A minibinder against a cysteine metabolism repressor

The surface that the binder covers on the cysteine metabolism repressor from Marinilabiliaceae is formed mainly by two helices and the loops leading into them. It mixes aromatic and aliphatic side chains with several lysines, each offering a positive charge at the end of a hydrocarbon stem. Every structure described here, and every effect on binding, is a prediction from computation and not a measurement.

Target sequence: MKFSKKTEYGLRFLLALAELSEGRFMGIYQISLRHSIPMKFLEAIAVSLKKGGLLEVKKGAGGGYRLKYKPHEVTLLMVFDCLEGSYKKELNITGDISSNQKAVALILNETIDGVRGVLSEKTLFDIQKQYRDLNESLMYYI

Starting binder, 74 residues: MSREERVHELAERAKEYAEEGDQEEARKVMKELFKEMGEGEGEIEEFLMEADELSAEDVDFVLEVYRREQEKRR

Folding the sequences together gives this model.
């Protein structure tokens, strides 16, 4: 199972915002340069995340984006639903389908629900911890 | 064929190659898609260089960006 480039870029964007000092905003061009994520793609991602209620925006000089919530309050499920759409993996069981099709769809939907459960248990803070642990390991070997 | 129709045709071809596992052809078609969208060579290289494997979902993301850029021009 592979997550999309949009989700990958989105999580990297959110990690960059999570590392900001409290109260600070960061412009999308600065994030693009610092983390080598193409700017037009970050712009599309920011719109999706703002629409999903995860970002605050400040207009004008010194403006940009920041997280609306603390990193431990931002689940991977919240991010996934903003960027991938929650309906994408559910099979339709309404309508005129055979028992054979319905049985398969019911079990596959149960599996989708299990994956969503796992995504709801992990947060942006878990990603921050991994990021910080990796940076400490790199310093140890240099 | 309109630019919009060309963009969607290229996207469908790129998705087909990606689903077949033909990454070389998928990347070639993606370069043509970016050119049709008016993207510069630098942005093409950054996107294609950062992707391990192209997927149909990645192509759809590129289409999403294209659509948004067209709306800005209106």
């Amino acid at each position: 199972m592979k997550f999309s480039k949009k989700t990958e870029y989105g999580l990297r964007f959110l990690l960059a915002l999570a590392e900001l000092s409290e109260g600070r905003f960061m412009g999308i061009y600065q994030i693009s340069l610092r983390h080598s994520i193409p700017m037009k793609f970050l712009e599309a991602i920011a719109v999706s995340l703002k629409k999903g209620g995860l970002l605050e925006v400040k207009k004008g000089a010194g403006g940009g984006y920041r997280l609306k919530y603390k990193p431990h309050e931002v689940t991977l499920l919240m991010v996934f639903d903003c960027l991938e759409g929650s309906y994408k993996k559910e099979l339709n069981i309404t309508g005129d389908i055979s028992s054979n099709q319905k049985a398969v769809a019911l079990i596959l939907n149960e599996t989708i629900d299990g994956v969503r459960g796992v995504l709801s248990e992990k947060t942006l803070f878990d990603i921050q911890k991994q990021y910080r642990d990796l940076n400490e390991s790199l310093m140890y070997y240099i | 064929m309109s630019r919009e129709e060309r963009v969607h045709e290229l996207a469908e071809r790129a998705k087909e190659y990606a689903e077949e596992g033909d990454q070389e052809e998928a990347r070639k078609v993606m370069k043509e898609l970016f050119k049709e969208m008016g993207e510069g060579e630098g942005e093409i290289e950054e996107f294609l260089m950062e992707a391990d494997e192209l997927s149909a979902e990645d192509v759809d993301f590129v289409l999403e960006v294209y659509r948004r850029e067209q709306e800005k021009r209106r």

The binder meets this surface chiefly with its third and fourth helices. Its F34, F47, F61, V62 and V65 gather around target F41, while its E39, E64 and K72 form salt bridges with target K40, K6 and E43, respectively. Each design is made from the best design so far and compared with it.

1. A51S, in a binder loop, is predicted to weaken binding greatly. The alanine has no steady contact with the target, and with serine the binder cannot be placed with confidence. The contacts do not explain why one added hydroxyl matters so much. The starting design is retained.

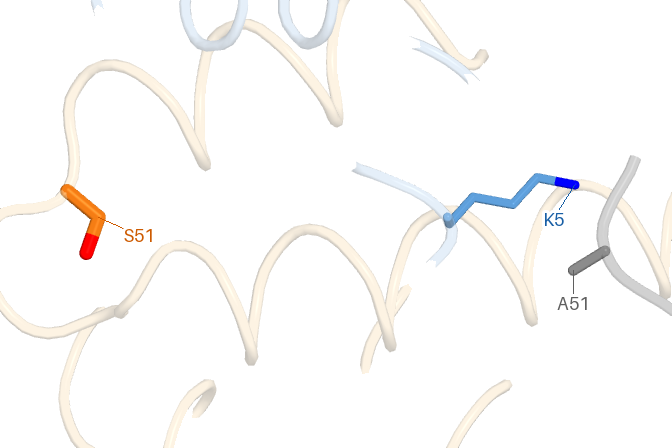
A51S near target K5, with the variant laid onto the earlier pose; in close-ups the old side chain is gray, the new one orange and target residues blue. Throughout, dashed lines are the polar contacts of just the one model drawn; a bond that most other predictions lack is treated as absent in the text.

2. E50L + E57D + E69D leaves predicted binding about the same. In helix 3, position 50 trades a hydrogen bond to target Y9 for packing against target E8. In helix 4, D57 lies near the like charge of target E84, whereas D69 escapes that of target E43 and forms a salt bridge with target K40. These effects may cancel, and none of the substitutions is kept.

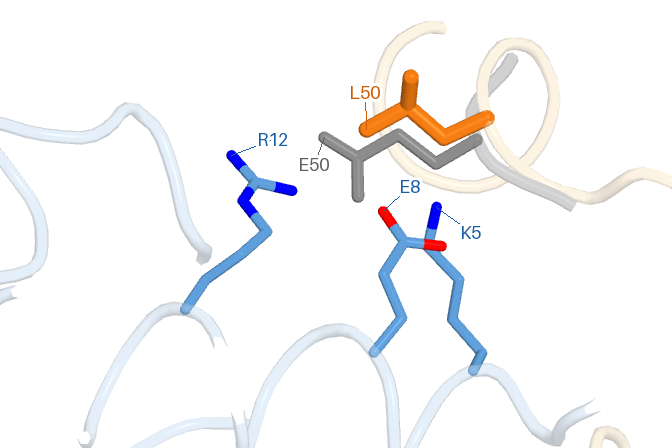
E50L with target K5, E8 and R12, the old binder laid onto the new pose.

3. A51S + R73K is strongly disfavored by the calculation. Neither original residue holds a steady contact with the target, and no reliable complex emerges for the variant. Since A51S alone behaves this way, there is no need to blame the conservative change at the end of helix 4. The pair is dropped.

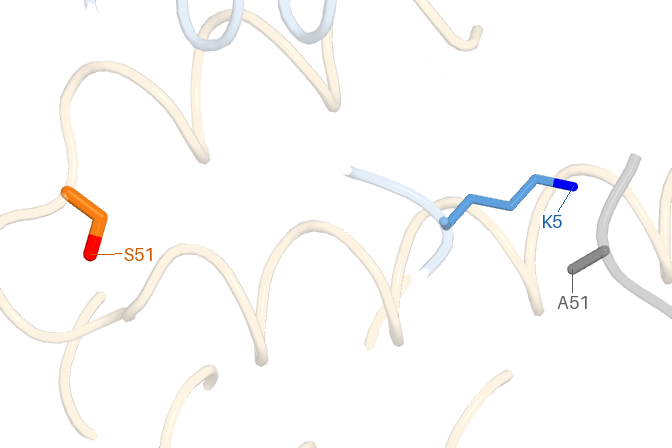
A51S beside target K5, the variant superimposed on the earlier pose.

4. F61V + R68W, both in helix 4, gives a large predicted loss. Binder F61 ordinarily rests against target K6, F41 and I45, and binder R68 against target A44; the variant has no dependable placement. Valine may be too short for the first site or tryptophan too bulky for the second, but the effects cannot be separated. The starting design still stands.

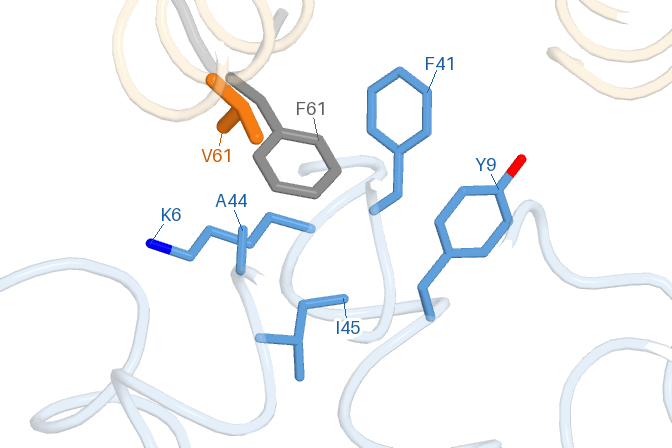
F61V among target K6, Y9, F41, A44 and I45, the variant laid onto the earlier pose.

5. E46A + F47V + R68V is predicted to strengthen binding. In helix 3, A46 gives up a glancing contact with target P38, and V47 lies against target Y9 and F41 where phenylalanine met K5 and F41. Binder V68 keeps target A44 and adds target E43. Elsewhere, binder I44 and L48 settle against target K40 and K5, respectively, and binder E53 gains a salt bridge with target K2. Smaller side chains may let the helices seat more closely, though no single substitution can be credited. This becomes the best design so far.

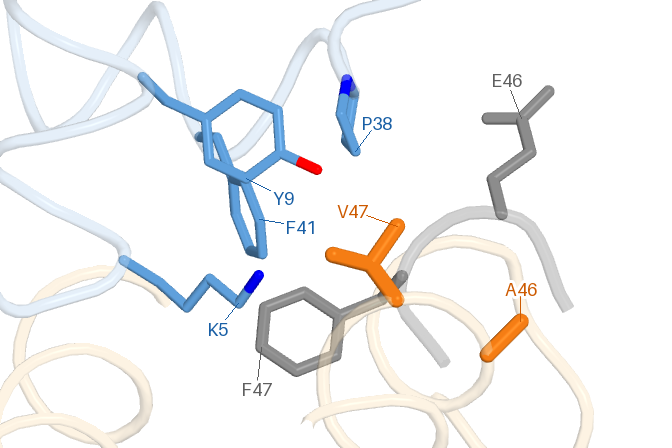
F47V and E46A with target K5, Y9, P38 and F41.

6. With E43W + E69K in the binder, predicted binding falls steeply. Binder E43 touches target P38, but the tryptophan lies among target K6, Y9, F41 and I45, and the binder adopts a different pose. Position 69 loses its contact with target K40. The large indole may compete for the patch that binder F61 normally covers. Neither substitution is carried forward.

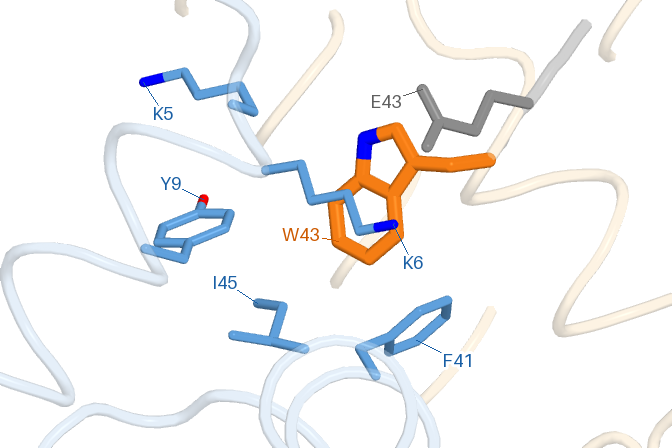
E43W with target K5, K6, Y9, F41 and I45, the old binder superimposed on the new pose.

7. F61H is heavily disfavored by the calculation and is discarded. The phenylalanine contacts target K5, K6, F41 and I45, while the histidine variant finds no convincing docked position. This single substitution suggests that a ring is not enough: a site made of lysine stems and hydrophobic side chains probably suits the smaller, polar imidazole poorly.

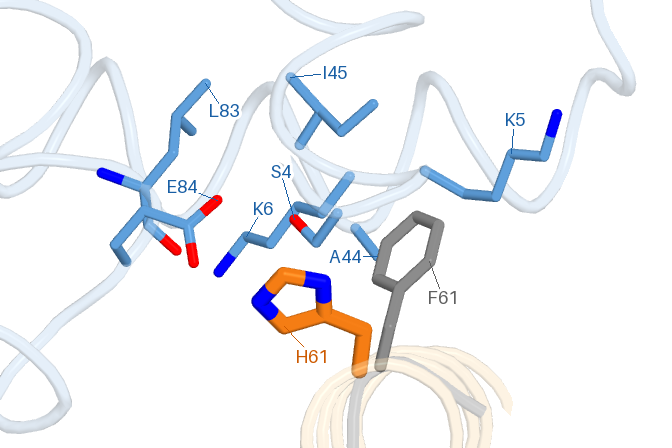
F61H with target S4, K5, K6, A44, I45, L83 and E84, the variant laid onto the earlier pose.

8. A46Q + S55L brings a predicted gain. In the binder loop, S55 only grazes target K2, whereas leucine packs against it, plausibly along the lysine stem. Position 46 has no steady contact before or after, so leucine is the likelier contributor, although it is not tested alone. Binder D58 loses its packing with target K5, as do V68 and K72 with target E43. Both substitutions are carried forward.

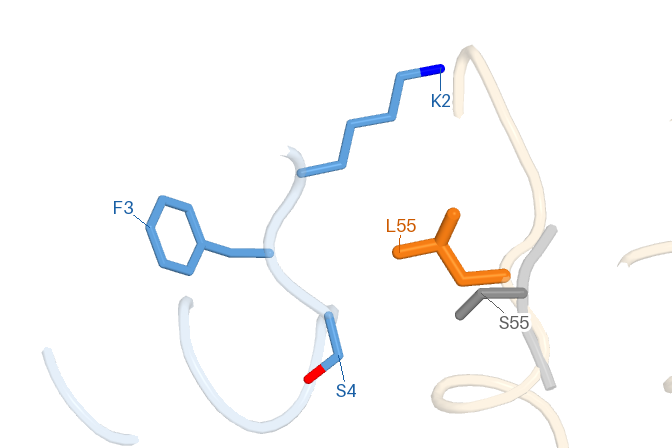
S55L beside target K2, F3 and S4.

9. I44R + E53N is predicted to weaken binding severely. Binder I44 lies against target P38, K40 and F41; arginine keeps the F41 contact but brings a positive charge close to K40. Binder N53 still touches target K2 but cannot form the salt bridge. Both changes appear to worsen the charge match with this lysine-rich surface, and both are dropped.

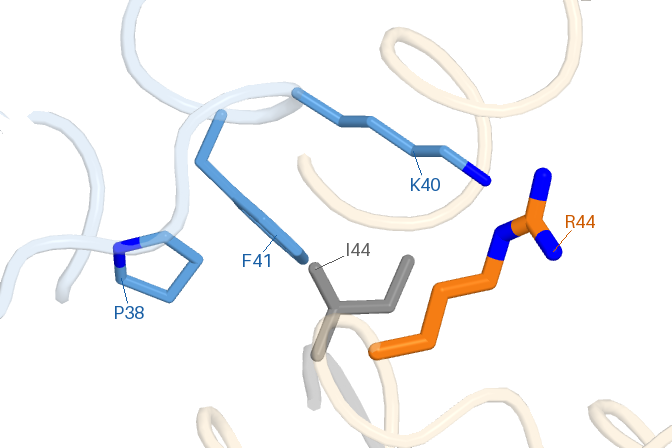
I44R with target P38, K40 and F41.

10. A51S, made on the present background, is favored by the calculation and joins the best design so far. Alanine and serine alike only brush target K5, though binder D58 regains its packing against that lysine. A subtle adjustment of the loop is possible, but the contacts do not explain the reversal from design 1. The effect of a substitution can depend on the sequence around it.

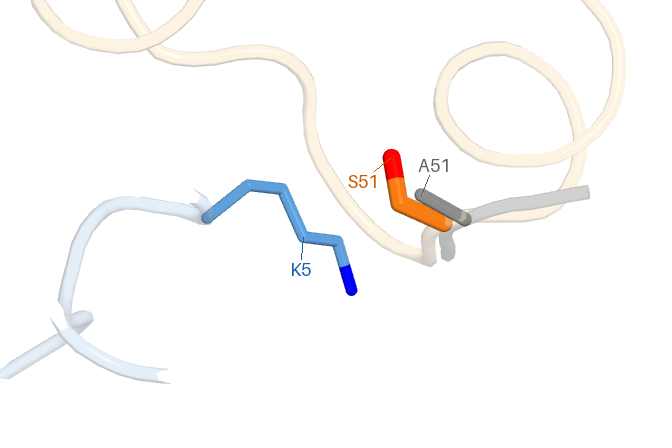
A51S next to target K5.

11. D58E, in helix 4, produces a predicted loss. Both acids hydrogen-bond to the backbone of target K5 and pack against that residue. Glutamate also reaches target S4, and binder L48 gains target F41, but binder F61 loses its contact with K5. The extra methylene may shift the helix in order to preserve the hydrogen bond. Aspartate stays.

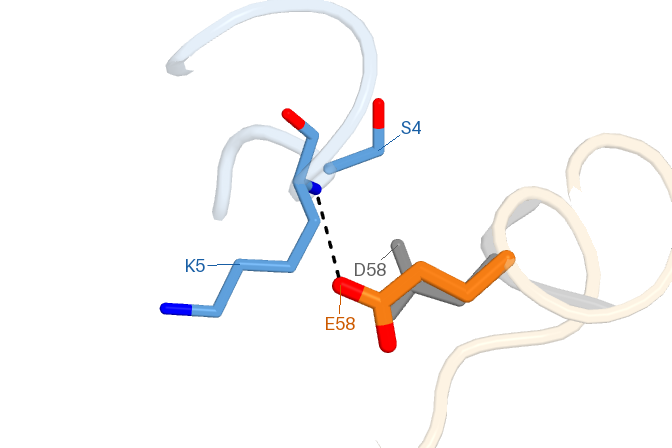
D58E with target S4 and K5.

12. E39M + V47F is predicted to weaken binding. Methionine touches target F41 but forfeits the loop's salt bridge with target K40. The restored phenylalanine adds target K5 to the Y9 and F41 contacts of valine. Although other contacts appear, binder I44 comes away from target K40 and F41. Lost charge pairing, crowding by the ring or both could be responsible, and the pair is set aside.

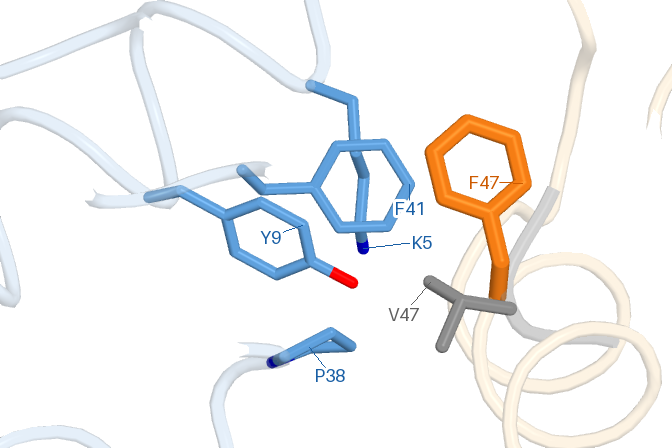
V47F with target K5, Y9, P38 and F41.

13. H8Y + E43D + I44A is disfavored by the calculation. Binder position 8, in helix 1, makes no steady target contact with either side chain. The two shortened residues of helix 3 lose their partners: target P38 for position 43, and target K40 and F41 for position 44. New contacts from binder F34 and Q46 apparently fail to compensate. The best design so far is unchanged.

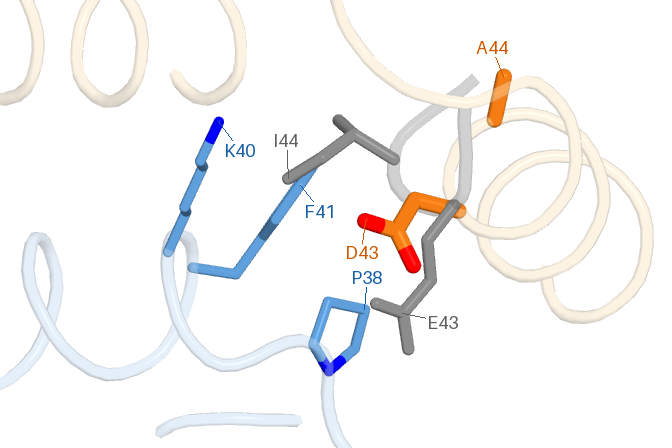
Binder substitutions I44A and E43D with target P38, K40 and F41.

14. For A11L + I44H + E57G, the result is a large predicted loss. Histidine keeps the contacts of binder I44 with target K40 and F41 and adds P38, but binder E39 no longer packs against K40. Position 11 has no steady target contact, and position 57 only marginal ones. A polar ring at 44, a helix loosened by glycine or a fold strained by leucine might each contribute. None is kept.

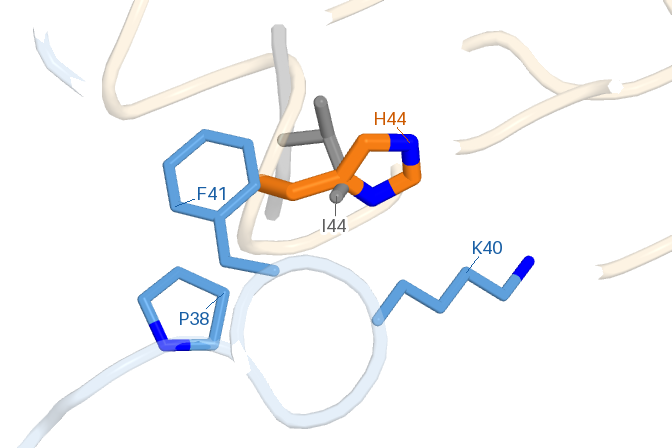
I44H with target P38, K40 and F41.

15. I44M + L55K + F61L makes little difference to predicted binding. Binder M44 covers target P38, K40 and F41, while K55 only skims target K2 and F3. Binder L61 holds target K6 and F41 but releases K5 and I45. Binder L48 and V62 move onto target F41 as V47 leaves it, and D58 loses its hydrogen bond. Sizeable nonpolar replacements at 44 and 61 thus seem tolerable in this combination, which is not adopted.

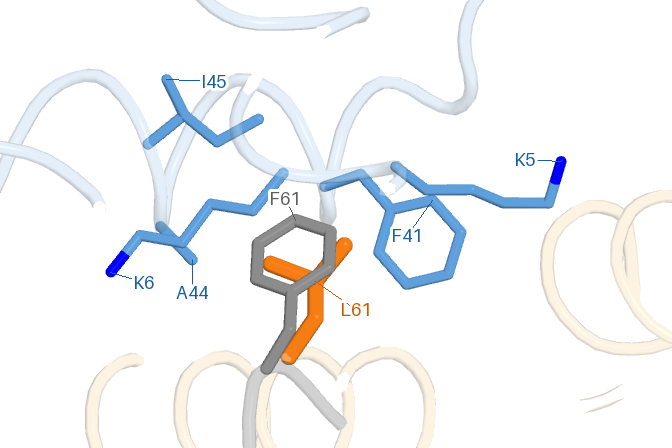
F61L with target K5, K6, F41, A44 and I45.

16. E43V + I44Y + D58Y is predicted to weaken binding sharply. The original binder residues supply packing against target P38, K40 and F41 and the hydrogen bond to the backbone of target K5. The variant cannot be positioned reliably, so its contacts are unknown. Two tyrosines may be too bulky here, and removing two acids may reduce attraction to the target lysines. The set is rejected.

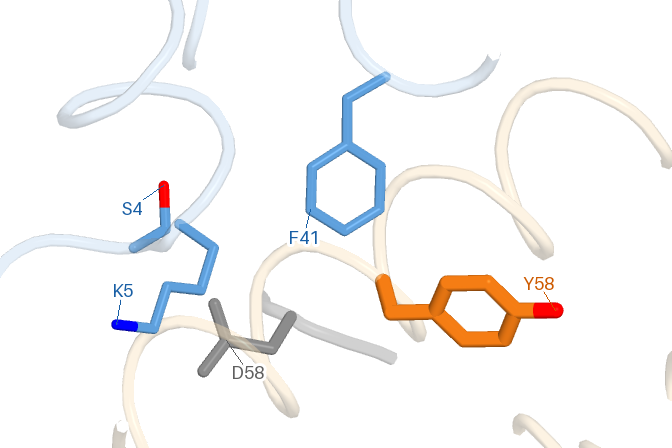
D58Y with target S4, K5 and F41, the variant superimposed on the earlier pose.

The best design overall is design 10, which carries E46Q + F47V + A51S + S55L + R68V relative to the start. It is predicted to bind far more strongly than the starting binder, and its interface is modelled with confidence.

Final sequence: MSREERVHELAERAKEYAEEGDQEEARKVMKELFKEMGEGEGEIEQVLMESDELLAEDVDFVLEVYRVEQEKRR

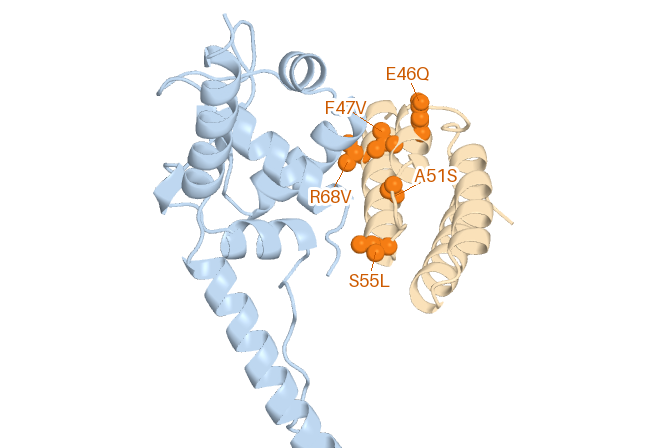
The whole final complex, with the target pale blue, the binder pale orange and side chains that differ from the start as orange spheres.

The predictions favor a binder that surrounds target F41 with nonpolar side chains, here I44, V47, F61 and V65, which also cover target Y9, I45 and the neighboring lysines. Position 61 suits phenylalanine and position 44 isoleucine, with leucine and methionine, respectively, tolerated in one combination. Valines at 47 and 68 and a leucine at 55, against target K2, belong to favored combinations, while serine at 51 helps only in the later background. Around this center, the favored design keeps a short aspartate at 58 for the backbone of target K5, and salt bridges from binder E39, E64 and K72 to target K40, K6 and E43.

The calculations argue directly against histidine at binder position 61 and the longer glutamate at 58. Less directly, because the substitutions come in groups, they disfavor valine at 61, a cationic, very small or polar aromatic residue at 44, tryptophan at 43, and removal of the acids that pair with the target's lysines.